Tuning a minibinder against an Exiguobacterium monooxygenase

The binder covers a patch of helices and neighbouring strands on the antibiotic biosynthesis monooxygenase from Exiguobacterium, where alanines and larger hydrophobic side chains lie among polar and charged ones.

The target sequence is: MFYGLWTKFTTQPGEGHRLVEVLLEAATSLQDVSDCEQYIVSTTEEADTVMVREIWTDQAAHAASLQLPATRQLIEQARPILLKVERLLEDQPHGGKGLA

The starting 89-residue minibinder is: MKYKGKEFDSIKEVIKYIKEQGIEDPFYFAFELQFVFMDLVAENPDITDEEVEEIIEEDVEEVEEWFPDGFPTKNLIRQVKAYLAYLRR

All structures and effects on binding here are computational predictions, not measurements. Each candidate mutates the template, meaning the best binder so far.

Should we expect aspartate in place of Ala42 to boost binding? Yes, a boost is predicted. In binder helix 2, alanine has no steady contact, whereas aspartate hydrogen bonds to target Gln67, whose amide is a natural donor for a carboxylate. This candidate becomes the template.

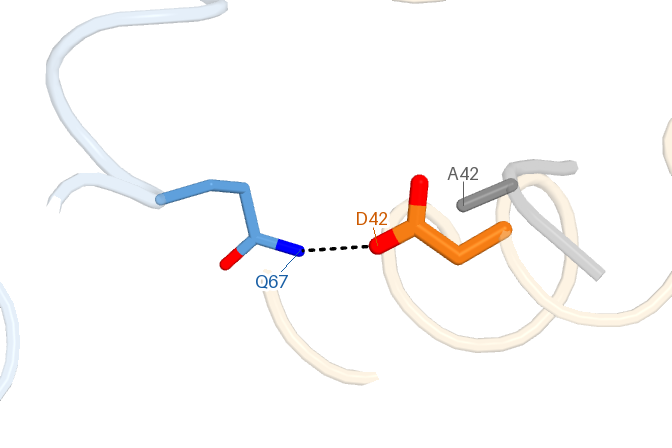
Aspartate (orange) in place of Ala42 (gray), with target Gln67 (blue). Throughout, dashed lines are the polar contacts of just the one model drawn; a bond that most other predictions lack is treated as absent in the text.

How do lysine in place of Arg78 and alanine in place of Arg89 rate? Harmful, by prediction, so the template stands. Lysine in helix 4 keeps the salt bridge to target Glu90 and meets target Gln59, but alanine in the terminal loop loses the bridge to target Asp58. That loss may matter, though neither mutation is tested alone.

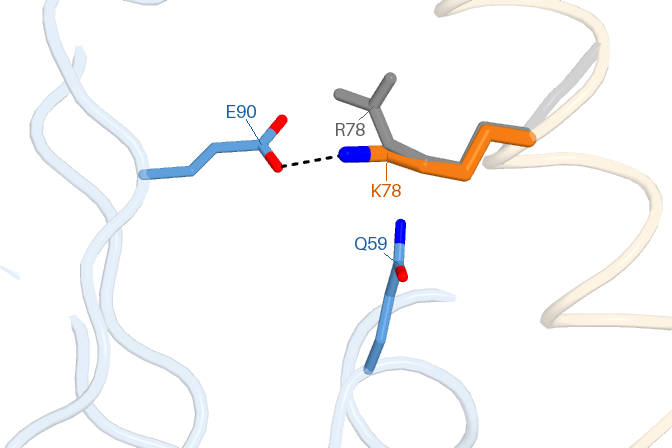
Lysine in place of Arg78, with target Gln59 and Glu90.

If built, would a candidate with leucine in place of Asp25 beat the template? Probably not; it is predicted to fall far short. The loop aspartate lies against target Lys84 and hydrogen bonds to the backbone of target Val85. Leucine touches target Leu83 instead, and its inability to make that bond plausibly explains the drop.

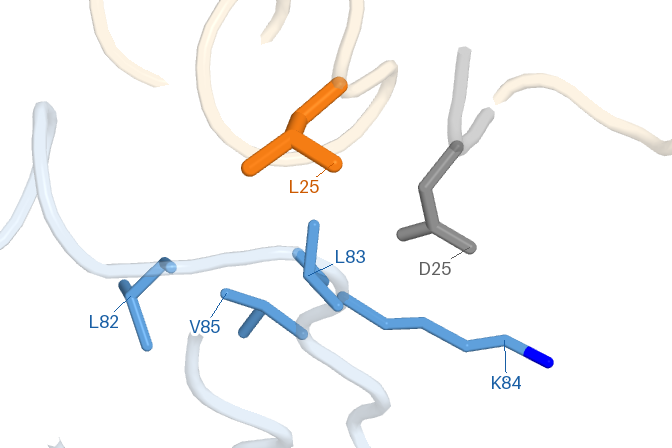
Leucine in place of Asp25, with target Leu82, Leu83, Lys84 and Val85.

What is the call on glutamine in place of Glu32 with valine in place of Arg89: keep, cut or indifferent? Cut; predicted binding worsens sharply. In helix 2, a salt bridge to target Arg79 becomes a hydrogen bond, while valine gives up the bridge to target Asp58. Losing two charge pairs is a likely cause, with each one's share unknown.

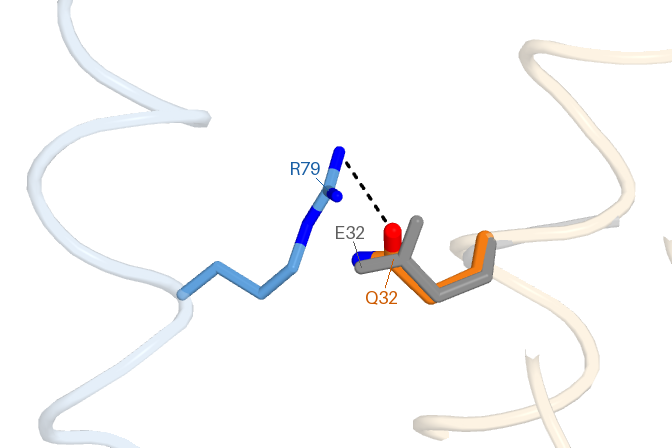
Glutamine in place of Glu32, with target Arg79.

Is binding gained or reduced with glycine in place of Ala82? Neither; it is computed to be about the same, and the template stays. The helix 4 alanine rests on target Gln59, which glycine only grazes, suggesting that the methyl group adds little.

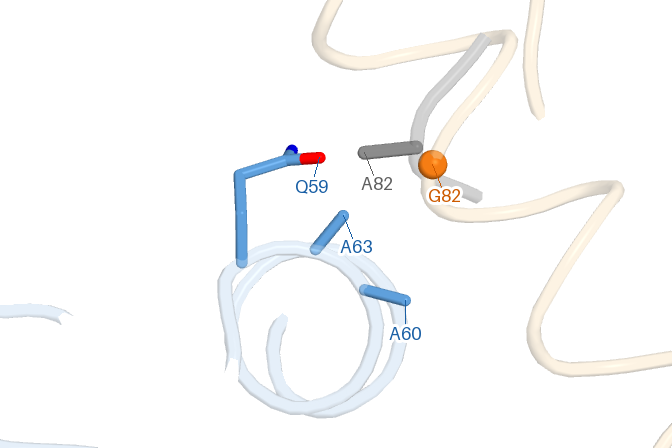
Glycine in place of Ala82, with target Gln59, Ala60 and Ala63.

Should we expect arginine in place of Phe31 to boost binding? No, expect a decline. The helix 2 ring sits against target Ile75, while arginine merely brushes target Phe9 and Val85. A charged group probably suits this hydrophobic patch poorly.

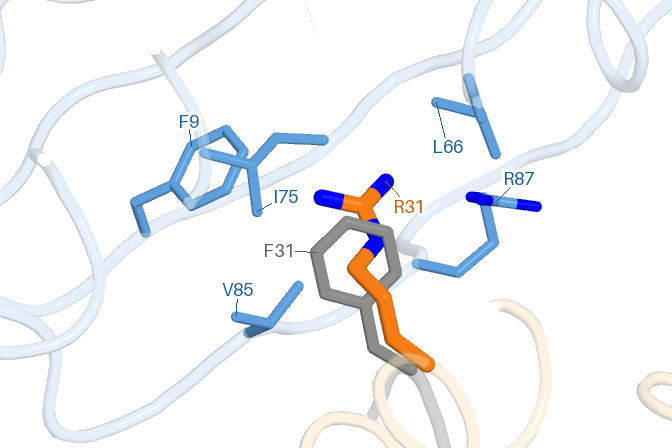
Arginine in place of Phe31, with target Phe9, Leu66, Ile75, Val85 and Arg87.

How does glutamate in place of Phe27 rate? Beneficial, by prediction. Phenylalanine in helix 2 hardly reaches target Val85, but glutamate hydrogen bonds to the backbone of target Arg87. This link to the strand seems to outweigh a lost hydrogen bond between binder Asn75 and target Glu90. Glu27 joins the template.

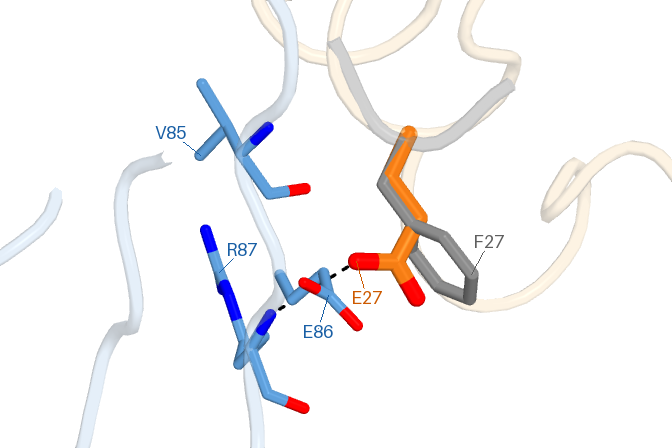
Glutamate in place of Phe27, with target Val85, Glu86 and Arg87.

Would a candidate with isoleucine in place of Gln79 and arginine in place of Tyr86 beat the template? Probably not; it is expected to fall short. In helix 4, isoleucine trades a hydrogen bond to target Gln59 for contact with target Arg87. Arginine still meets target Ala60 and Ala64 and gains a salt bridge to target Asp35, but leaves target Ala61. The new contacts apparently fail to compensate, and either mutation could be responsible.

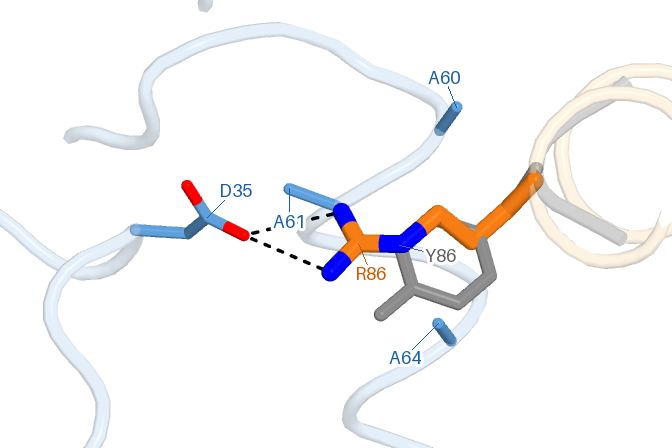
Arginine in place of Tyr86, with target Asp35, Ala60, Ala61 and Ala64.

Keep, cut or indifferent: phenylalanine in place of Glu27 with tyrosine in place of Phe31? Cut; modelled binding is far worse. Restoring phenylalanine removes the backbone bond to target Arg87, and tyrosine leaves target Leu66 and Ile75 for Val85. The first mutation undoes an earlier gain, and the added hydroxyl may deepen the loss.

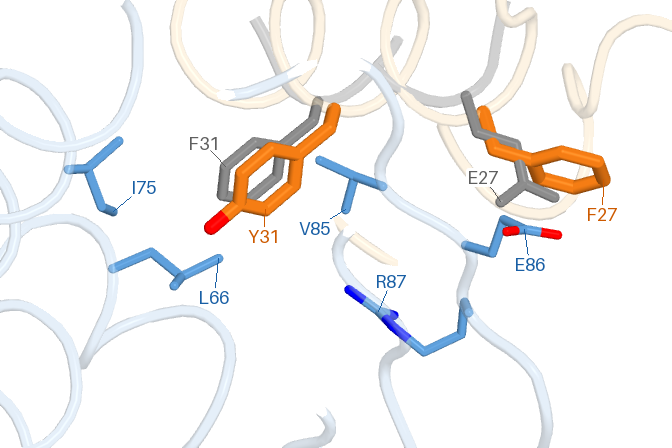
Tyrosine in place of Phe31 and phenylalanine in place of Glu27, with target Leu66, Ile75, Val85 and Arg87.

Is binding gained or reduced with leucine in place of Tyr86? Greatly reduced, according to the prediction. Tyrosine covers target Ala60, Ala61 and Ala64, whose small side chains probably welcome a broad, flat ring. The leucine candidate cannot be placed reliably on the target, so its contacts are unknown.

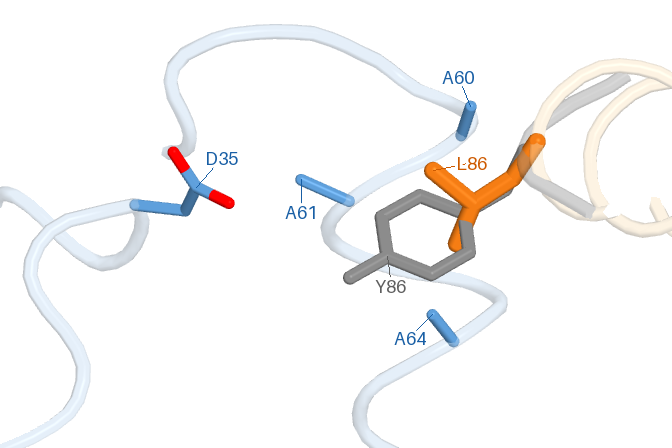
Leucine in place of Tyr86, with target Asp35, Ala60, Ala61 and Ala64.

Should we expect valine in place of Glu27 to boost binding? No, a decline is predicted. Valine touches target Val85 but loses the backbone bond to target Arg87. As with phenylalanine, a hydrophobic side chain seems a poor substitute for that polar link.

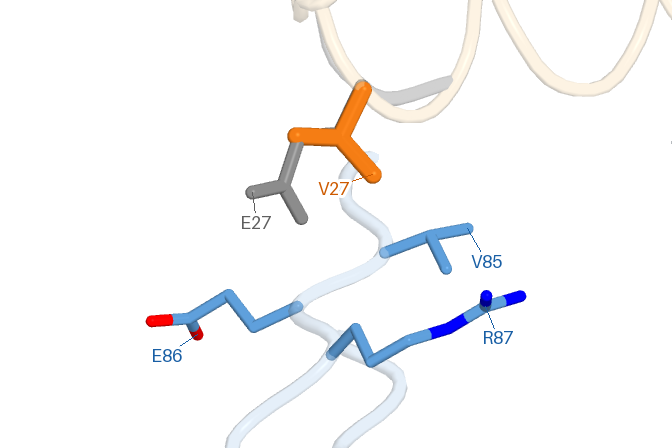
Valine in place of Glu27, with target Val85, Glu86 and Arg87.

How do leucine in place of Tyr28 and asparagine in place of Phe35 rate? Neutral, by prediction, so neither helix 2 mutation is kept. Leucine retains contact with target Leu82, Leu83 and Val85 but loses a hydrogen bond to the backbone of target Arg79. Asparagine gives up most of the ring's packing against target Leu66, Arg72 and Ile75. Binder Glu27 also swaps its backbone bond for a salt bridge with target Arg87. The contacts do not explain why the lost packing costs so little.

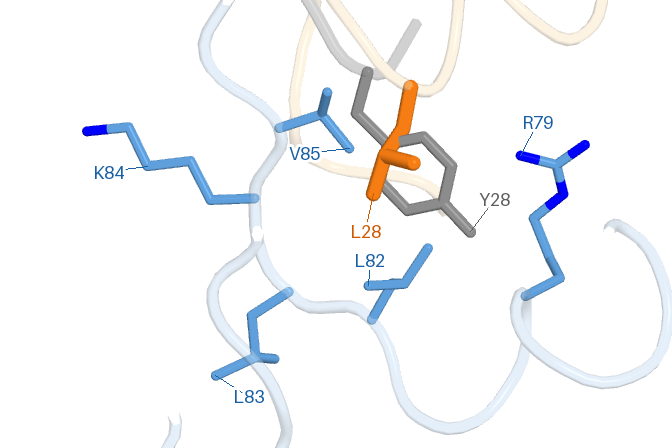
Leucine in place of Tyr28, with target Arg79, Leu82, Leu83 and Val85.

If built, would a candidate with lysine in place of Asp42 beat the template? Probably not; it is predicted to bind less well. The hydrogen bond to target Gln67 disappears and lysine finds no steady partner, which suggests that a short acceptor suits this position.

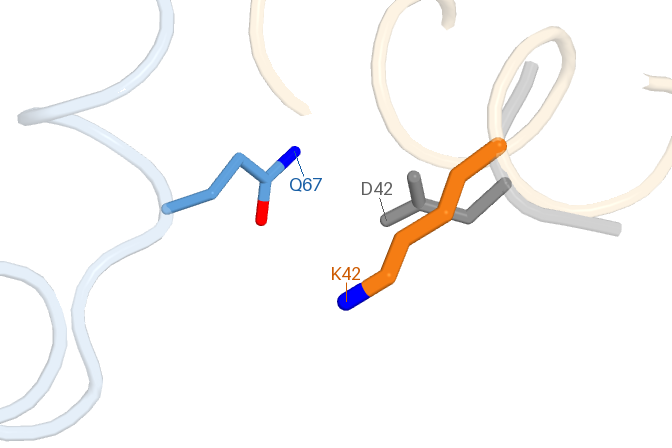
Lysine in place of Asp42, with target Gln67.

What is the call on glutamine in place of Met38 with alanine in place of Val63? Keep; predicted binding improves, and both enter the template. Methionine in helix 2 leans on target Gln67, whereas glutamine hydrogen bonds to it and to the backbone of target Ala63. Binder Gln34 gains contact with target Leu66, while binder Tyr28 loses its bond to target Arg79. Binder position 63, in helix 3, has no steady target contact either way, so glutamine is the likelier contributor, though it is not tested alone.

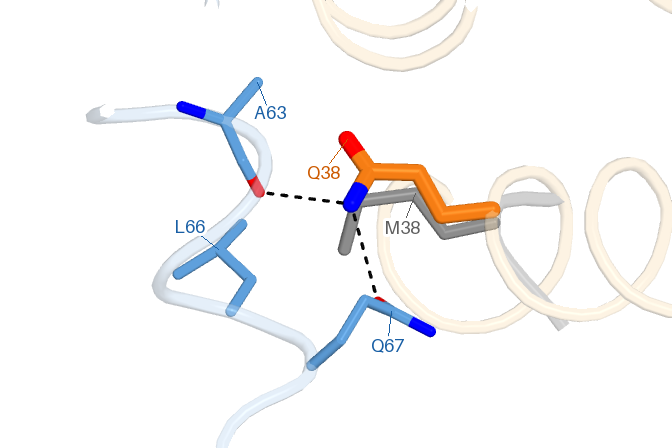
Glutamine in place of Met38, with target Ala63, Leu66 and Gln67.

Is binding gained or reduced with isoleucine in place of Tyr86? Reduced, by a large computed margin. The ring over target Ala60, Ala61 and Ala64 is gone, and no dependable binding arrangement emerges. Like leucine, this branched side chain seems unable to stand in for it.

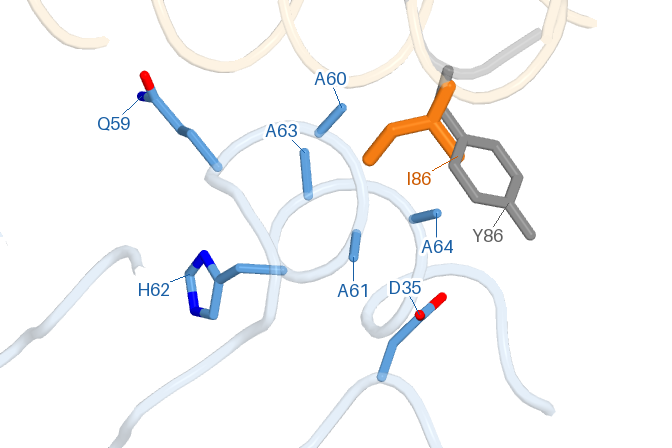
Isoleucine in place of Tyr86, laid onto the template's pose, with target Asp35 and Gln59 through Ala64.

Should we expect aspartate in place of Glu53 to boost binding? No, expect no real change. Neither side chain makes steady contact with the target from helix 3, and the charge is preserved. The template keeps glutamate.

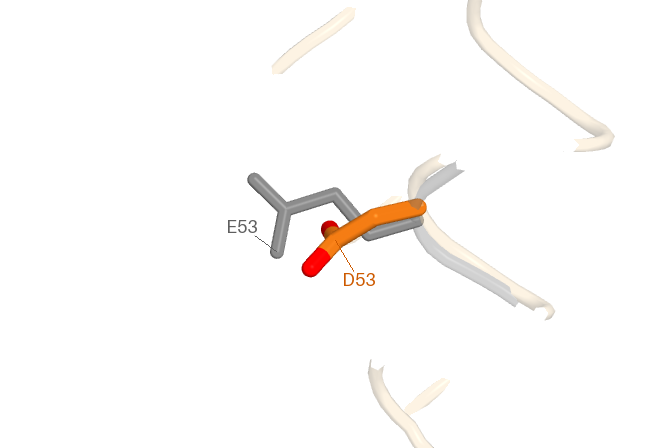
Aspartate in place of Glu53, with no target residue close enough to draw.

How does leucine in place of Tyr28 rate on its own? Neutral, by prediction, so tyrosine stays. Leucine holds the contacts with target Leu82, Leu83 and Val85 and adds Lys84, while binder Glu27 again switches to a salt bridge with target Arg87. Hydrophobic bulk appears sufficient here.

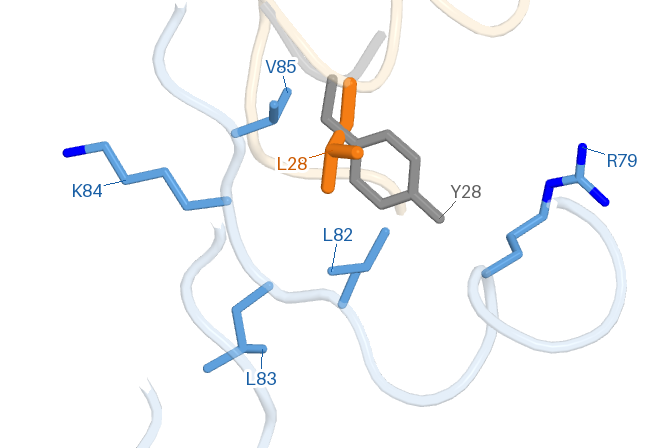
Leucine in place of Tyr28, with target Arg79 and Leu82 through Val85.

The best design overall carries Glu27, Gln38, Asp42 and Ala63. It is predicted to bind far better than the start, with a confidently modelled interface.

Its sequence is: MKYKGKEFDSIKEVIKYIKEQGIEDPEYFAFELQFVFQDLVDENPDITDEEVEEIIEEDVEEAEEWFPDGFPTKNLIRQVKAYLAYLRR

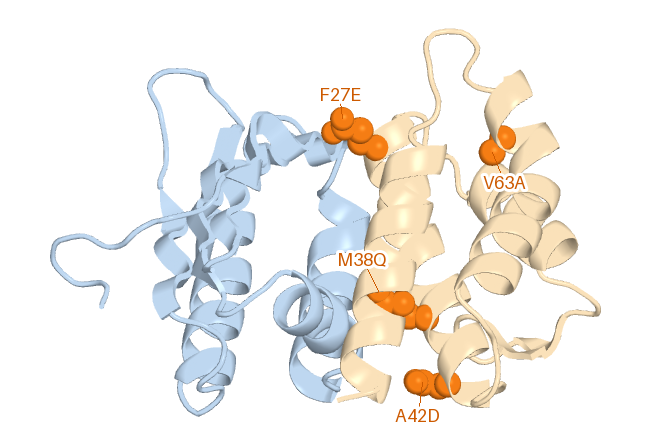
The final complex, with the target pale blue, the binder pale orange and side chains that differ from the start as orange spheres.

The predictions favor a binder with two aromatic anchors: Tyr86 over the target's alanine patch, and Phe31 against target Leu66 and Ile75. Along the target strand, they favor acidic side chains at binder positions 25 and 27, reaching the backbone of target Val85 and Arg87. Around target Gln67, they favor hydrogen bonding from binder Asp42 and probably Gln38. Salt bridges from binder Glu32, Arg78 and Arg89 to target Arg79, Glu90 and Asp58, respectively, look worth preserving, although those positions change only in pairs.

Binder position 28 tolerates leucine, even alongside asparagine at 35, and glycine at 82 or aspartate at 53 makes little difference. The predictions argue against branched aliphatic side chains at 86, arginine at 31, hydrophobic residues at 25 or 27, and lysine at 42.